Researcher: The target is complement C1q-like protein 4 from Sparus aurata, possibly a single domain of it: MIMFYFMVDKVMFTAVAAQGGNFGPFPTNRTLKFDTIITNVGGGYDNTSGEFTAPLTGVYYFTFSYEAKEDNKSGLSLMKNSSVIVKGADNNKKGEYLTDNGGNSAILQLQSGDKVSVQLPANHCVWTADNTTSFSGFLIAK

The starting design is a 66-residue minibinder: DSKEEILRKVRKKAAALVKEVAKKFGVKDPKEIKVLEKIFERAFIQMYKQGIGEAFDEFFKLLIKN

Modelled complex:
Amino acid sequence: MIMFYFMVDKVMFTAVAAQGGNFGPFPTNRTLKFDTIITNVGGGYDNTSGEFTAPLTGVYYFTFSYEAKEDNKSGLSLMKNSSVIVKGADNNKKGEYLTDNGGNSAILQLQSGDKVSVQLPANHCVWTADNTTSFSGFLIAK
Amino acid sequence: DSKEEILRKVRKKAAALVKEVAKKFGVKDPKEIKVLEKIFERAFIQMYKQGIGEAFDEFFKLLIKN
Repeated sequence: MIMFYFMVDKVMFTAVAAQGGNFGPFPTNRTLKFDTIITNVGGGYDNTSGEFTAPLTGVYYFTFSYEAKEDNKSGLSLMKNSSVIVKGADNNKKGEYLTDNGGNSAILQLQSGDKVSVQLPANHCVWTADNTTSFSGFLIAK
Repeated sequence: DSKEEILRKVRKKAAALVKEVAKKFGVKDPKEIKVLEKIFERAFIQMYKQGIGEAFDEFFKLLIKN
């Protein structure tokens, strides 16, 4: 079999969670699958596992955003392999909001094959409609 | 400046930057770009709420130039 070596030099994805309604609560942590692909340049995001797999070693930017519904405890964590990197800022900074959303961002150096995902902590919910819960990543430097 | 004015400025900046990022990464479908603009407007607002929006703006400008 002749392997067709395809050099990836651009990596960008954006996906949204569009299951409809609340995702959660669950008694355990759950990977949030962003089931609706908006774009997936480089093919690194797998919407069936909810994981981004870095196709190239390099420096990547990630951001996630979620809608926080009234009366629900909401939050998400950005995971690198099995480690929590950052948690969503609840934006409940003492009652001051610009919007009713949560999220966070990180810049990470990854090795090829490293996995990045978004985890819903146990007993939390996020909203999965209207493209308001999203996950994006970009290769910014090799 | 009011919170609403700040948000309008952030949204406008985010939309312009997303168009340039889409070009850099080879995203050409206008429907995809329009959806990305809406998603990233929300993400930019979150970053400004967390105090990292200005650093992110500078980062994206460098990304586009490269």

Where does it sit?

Modeller: Every structure and binding outcome here is computed, not measured. The binder's three helices lie against the target's strands and adjoining loops. Binder V21, F25, L36, I39 and F40 cover a largely nonpolar patch around target M12, T14, I38 and F138, while helix 3 meets target Y61 and I140. The end of helix 2 makes hydrogen bonds along target T99 to G103.

Researcher: Each step modifies the working design, the best so far. What does I39M do?

Modeller: It makes the design far less likely to bind, by the model. Binder I39, in helix 2, rests on target T14 and V16, whereas the methionine variant cannot be placed reliably. This spot may prefer a compact, branched side chain to a long, flexible one. I39 stays.

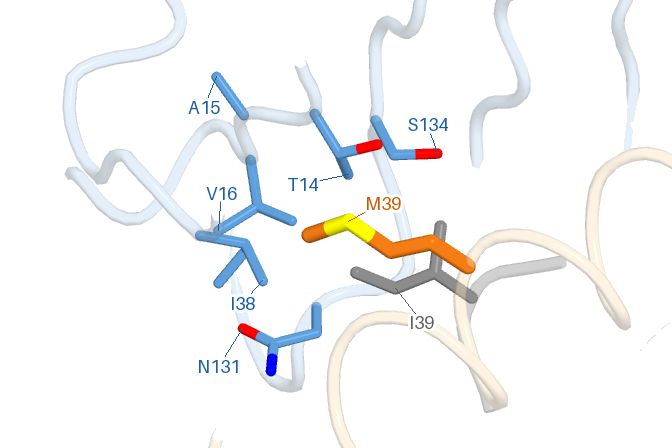
I39M is overlaid on the earlier pose near target T14 and V16, with the old side chain gray, the new one orange and target residues blue. Throughout, dashed lines are the polar contacts of just the one model drawn; the text goes by what most predictions agree on, which may be fewer bonds.

Researcher: What about V27A, E32D and K49Y together?

Modeller: That variant is a much poorer predicted binder and is dropped. Binder V27, in a loop, and E32, in helix 2, only graze the target, while K49 hydrogen-bonds to the backbone of target T99. No dependable arrangement emerges afterwards. Losing that bond could matter, but no substitution is isolated.

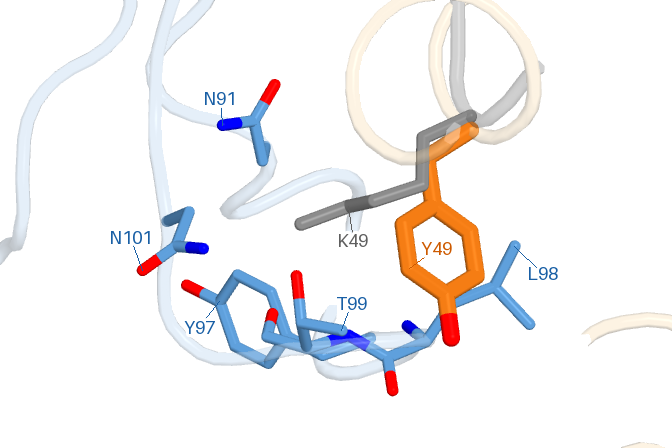
K49Y is overlaid near target L98, T99 and N101.

Researcher: And A43S, Q46N and F59L?

Modeller: These are expected to enhance affinity, and all enter the working design. In helix 2, S43 hydrogen-bonds to target T63, which alanine hardly reached. Binder Q46 lay against target N101 and G102, whereas the shorter N46 hydrogen-bonds to S65 and the G102 backbone. In helix 3, L59 keeps target Y61 and I140 and adds F138. Small polar groups plausibly suit the target's hydroxyls here, though the gain belongs to the whole set.

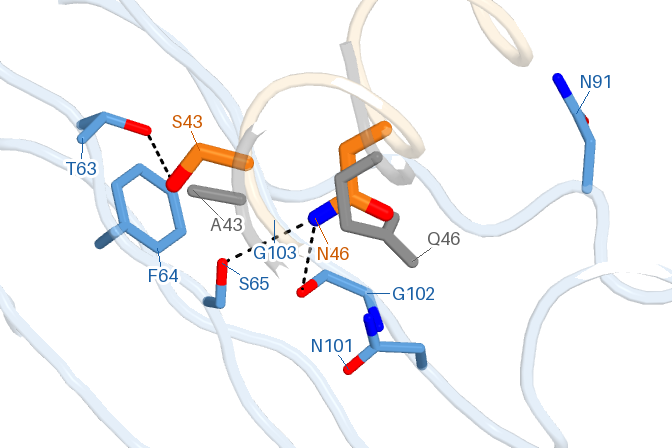
Q46N and A43S appear with target T63, S65 and G102.

Researcher: How do L7F, F25E and K49I fare?

Modeller: They are predicted to destabilize the complex severely and are discarded. Binder L7 now has no stable contact, K49 engages target N91, and F25, in helix 1, nestles among target K10, V11, M12 and F138. The variant has no convincing placement. Burying a charge at position 25 is one possible cause.

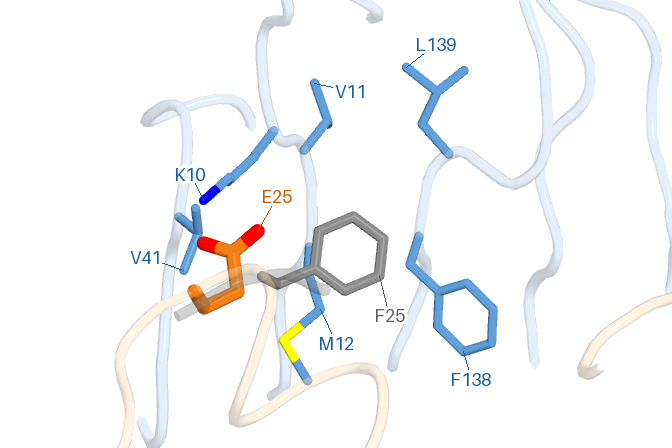
F25E is overlaid among target K10, V11, M12 and F138.

Researcher: What happens with K65A alone?

Modeller: The design is predicted to bind more tightly, so A65 is carried forward. Neither side chain at this helix 3 position holds a lasting target contact. Nearby, binder L63 gains contact with target F138, but the contacts offer no direct explanation.

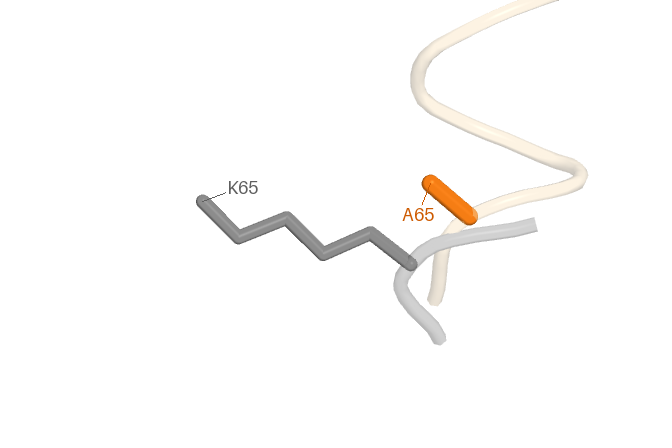
K65A is shown with no target residue close enough to draw.

Researcher: And F25M?

Modeller: Predicted binding is far weaker, so F25 remains. The ring's packing against target K10, V11, M12 and F138 gives way to an uncertain binding mode. Since methionine is also nonpolar, the site probably needs a broad, flat shape as well.

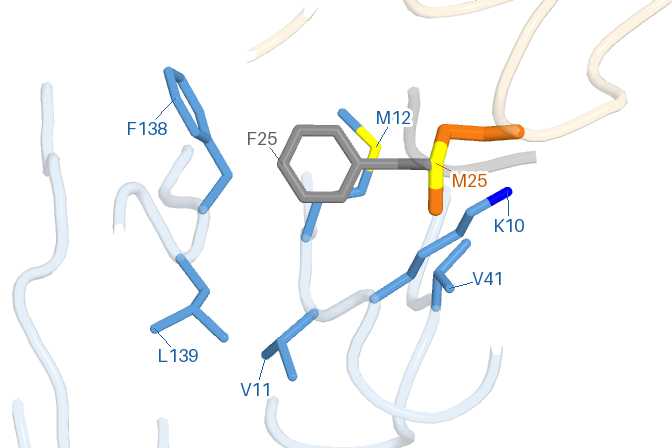
F25M appears beside target V11, M12 and F138.

Researcher: What of F25Y, L36V and F56L?

Modeller: The combination is expected to reduce affinity and is not kept. Binder Y25 retains target K10, V11 and M12 and hydrogen-bonds to the L139 backbone, but loses F138. Shortening binder L36 in helix 2 gives up target M12 and I38, leaving T14. Position 56 has no steady contact either way. Thinner nonpolar packing may outweigh the new bond.

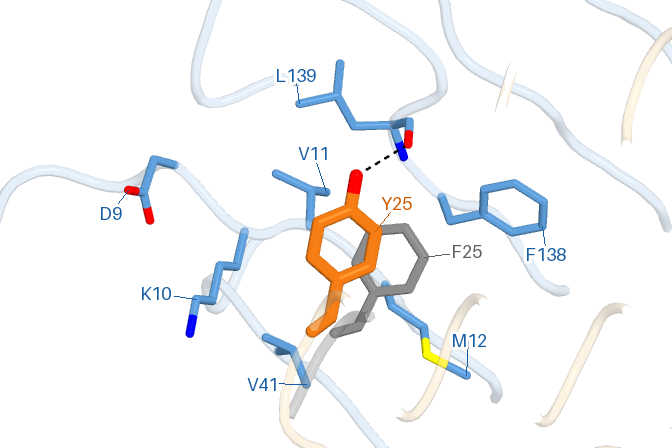
F25Y is drawn with target M12, F138 and L139.

Researcher: What does S43E do?

Modeller: It gives a far poorer predicted binder, and serine stays. In the current working design, binder S43 hydrogen-bonds to target S65; with glutamate, the binder finds no clear position. A longer, charged side chain probably cannot fit so close to the strands.

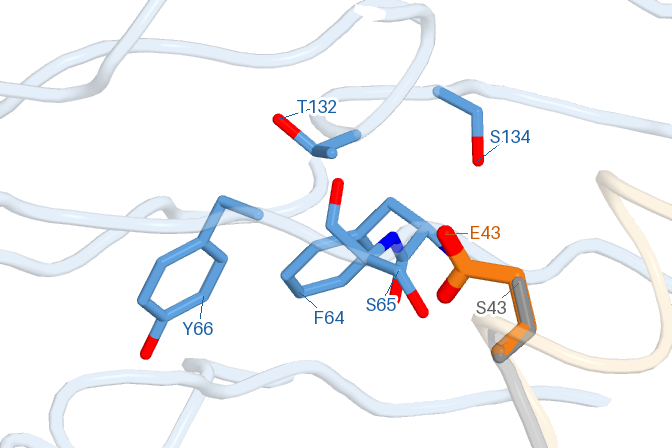
S43E is overlaid near target S65 and S134.

Researcher: And L36E, I39P and S43K?

Modeller: By the model, this variant is much less likely to bind, and it is set aside. Binder L36 covered target M12, T14 and I38, I39 met T14 and S134, and S43 bonded to S65. No trustworthy complex replaces that arrangement. Buried charges could be responsible, as could proline disrupting helix 2.

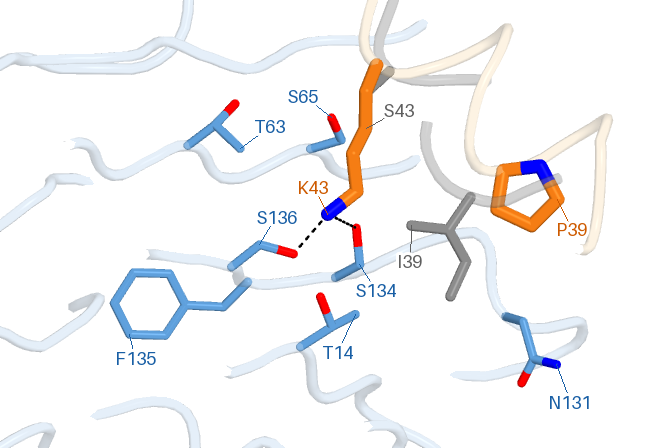
S43K and I39P appear with target T14, S65 and S134.

Researcher: How about F25I, R42T and M47T?

Modeller: Expected affinity falls sharply, so none is adopted. The step removes the binder's F25 ring, R42's contact with target T132 and M47's glancing touch on target S105, leaving the placement unresolved. That fits a need for an aromatic residue at 25, without isolating it.

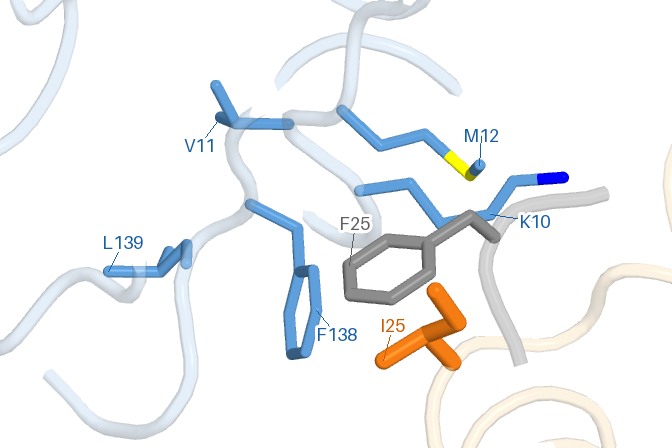
F25I is shown among target V11, M12 and F138.

Researcher: What about K24Q?

Modeller: It is predicted to bind far more weakly, and lysine is retained. Binder K24, in helix 1, only brushes target K10 and I140, yet the glutamine variant has no reliable position. The contacts do not explain so large an effect.

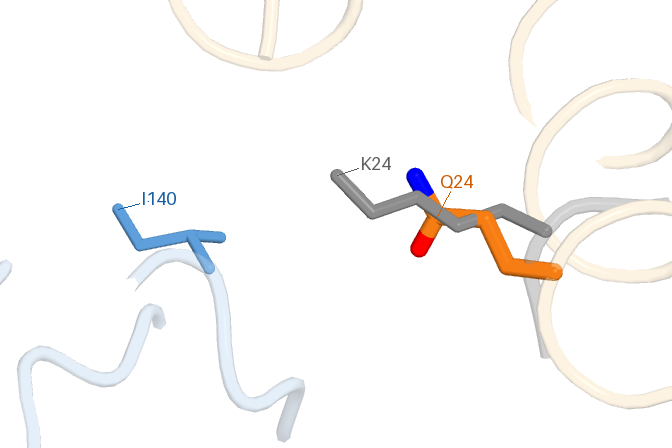
K24Q is overlaid near target I140.

Researcher: And K24W with E32N and F56V?

Modeller: Together they greatly destabilize the modelled complex and are rejected. Binder W24 engages target K10, N32 adds a bond to the backbone of target I38, and position 56 still lacks a partner. However, binder I39 loses target T14, and S43 loses its bond to target S65. Gains at the edge may come at the centre's expense.

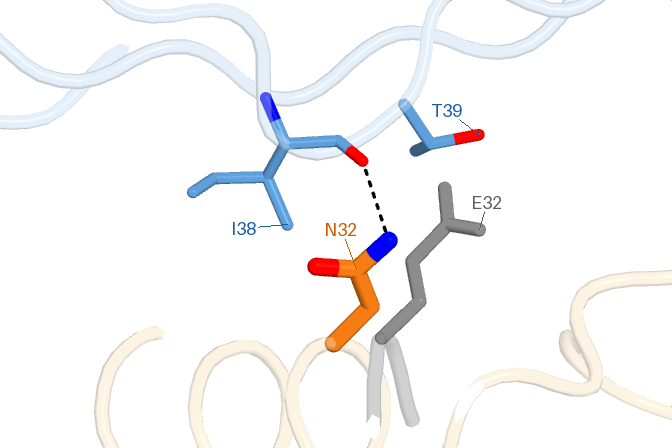
E32N appears beside target I38 and T39.

Researcher: What do E32Q, I52R and A55L give?

Modeller: A far better predicted binder, which becomes the working design. Binder E32 leaned on target I38, whereas Q32 hydrogen-bonds to its backbone. In helix 3, I52 scarcely reached target N104, but R52 bonds to it and to the S105 backbone. Binder L55 newly skims target S105 and I107. Glutamine and arginine supply hydrogen-bond donors that the old side chains lacked, which may explain the gain, although the contributions cannot be separated.

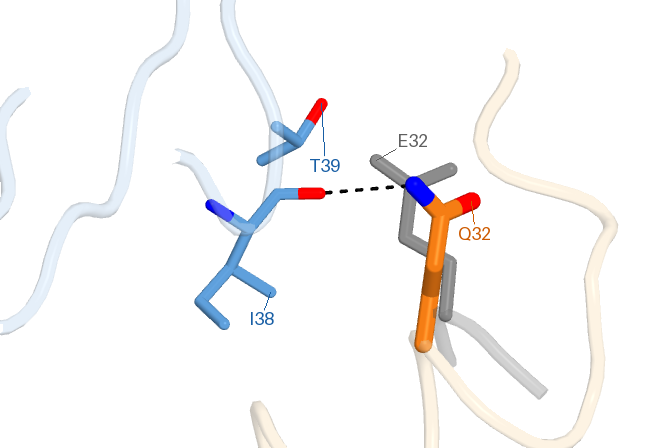
E32Q is drawn with target I38 and T39.

Researcher: How does L62Y compare?

Modeller: It is expected to reduce affinity, so leucine stays. Binder L62, in helix 3, lightly touches target I107 and I140, while tyrosine presses on I140 and A141. Meanwhile, binder N66 loses target A141 and binder I45 shifts from target T99 to L98. The ring may displace contacts more useful than those it adds.

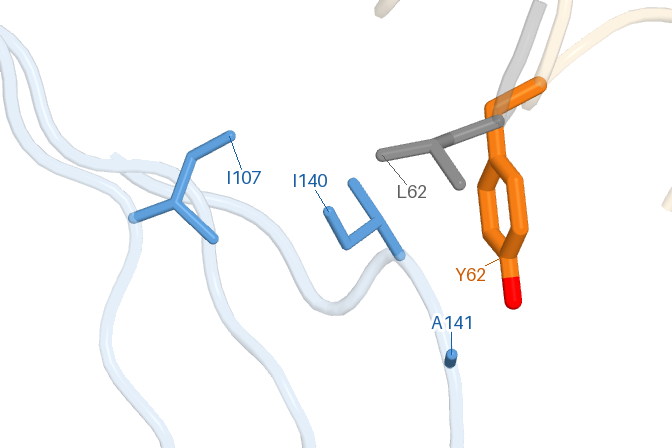
L62Y is shown near target I107, I140 and A141.

Researcher: And K3V, R52N and L62I?

Modeller: This variant is predicted to bind more weakly and is left behind. Binder V3 loses lysine's contact with target L98. N52 keeps a bond to target N104 but not to the S105 backbone, and I62 settles against target I140. The reach of the longer side chains may matter more than the added packing.

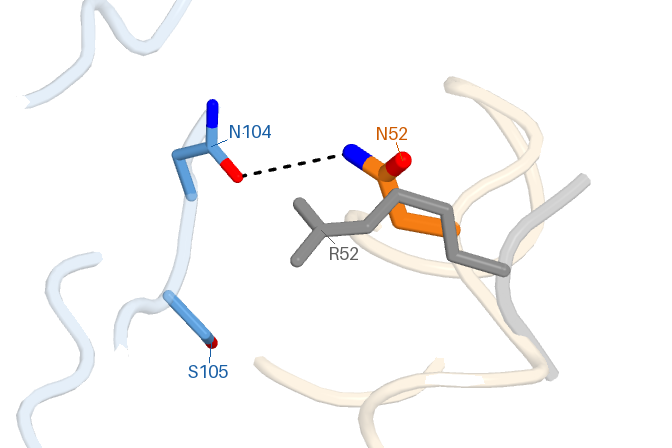
R52N appears with target N104 and S105.

Researcher: What about F40M, R42N and L59A?

Modeller: They make binding much less likely, by the model, and are not retained. Binder position 40 trades target F138 for T63. Position 42 leaves target T132 for faint contact with S65 and N101, and A59 keeps target Y61 but loses F138 and I140. Uncovering that nonpolar surface is a plausible cause.

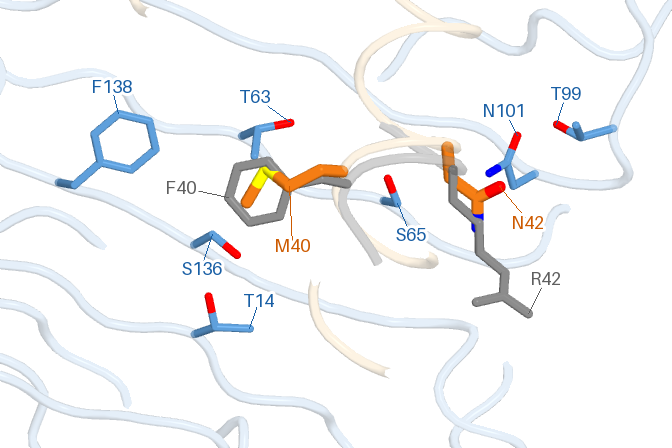
F40M and R42N are drawn with target T63, N101 and F138.

Researcher: What does Q50K change?

Modeller: Predicted affinity is about the same, and Q50 stays. This helix 2 glutamine touches target A89 and bonds to the G103 backbone, whereas lysine lies against target N104. The two arrangements seem roughly equivalent.

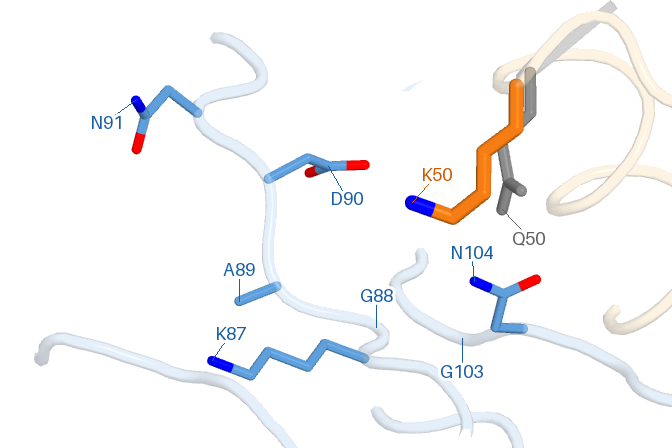
Q50K is shown near target A89, G103 and N104.

Researcher: And V21L?

Modeller: Expected binding is essentially unchanged, so V21 remains. Both side chains reach from helix 1 to target M12 and F138, suggesting room for a slightly larger nonpolar group but no benefit from it.

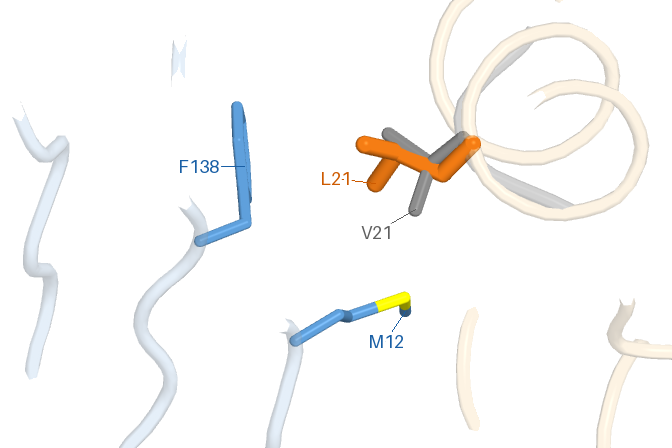
V21L appears beside target M12 and F138.

Researcher: Which design comes out best overall?

Modeller: The one carrying E32Q, A43S, Q46N, I52R, A55L, F59L and K65A. It is a far better predicted binder than the start, with a confidently modelled interface: DSKEEILRKVRKKAAALVKEVAKKFGVKDPKQIKVLEKIFERSFINMYKQGRGELFDELFKLLIAN

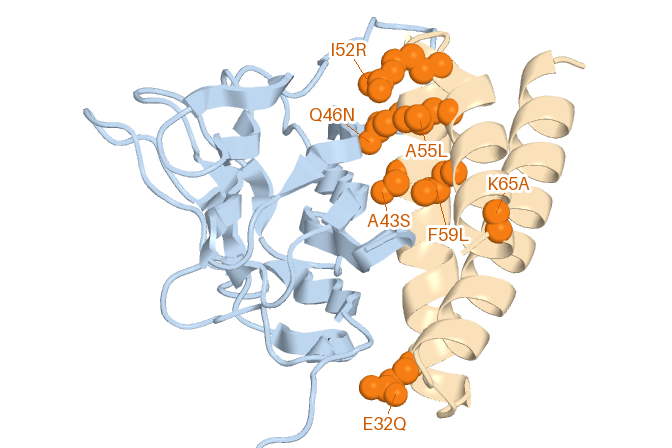
The final complex has the target in pale blue, the binder in pale orange and side chains that differ from the start as orange spheres.

Researcher: So what does this target want from a binder?

Modeller: The predictions favor a closely fitted nonpolar core over target M12, T14, I38, Y61, F138 and I140. On the binder, that means phenylalanine at 25 and isoleucine at 39, each supported by a single substitution, and valine or leucine at 21. L36, F40 and L59 complete the core, although their evidence comes from combined substitutions.

Beside that core, they favor hydrogen bonds: a small serine at binder 43 and asparagine at 46 for target T63, S65 and G102, glutamine at 32 for the target's I38 backbone, and a long arginine at 52 for target N104 and S105. These also arrive in groups, so their individual worth is uncertain. Binder K24 and A65 are preferred for reasons the contacts leave open.

The predictions disfavor charges in the core, a long charged residue at 43, methionine at 25 or 39, tyrosine at 62, and trimming the side chains that cover target F138.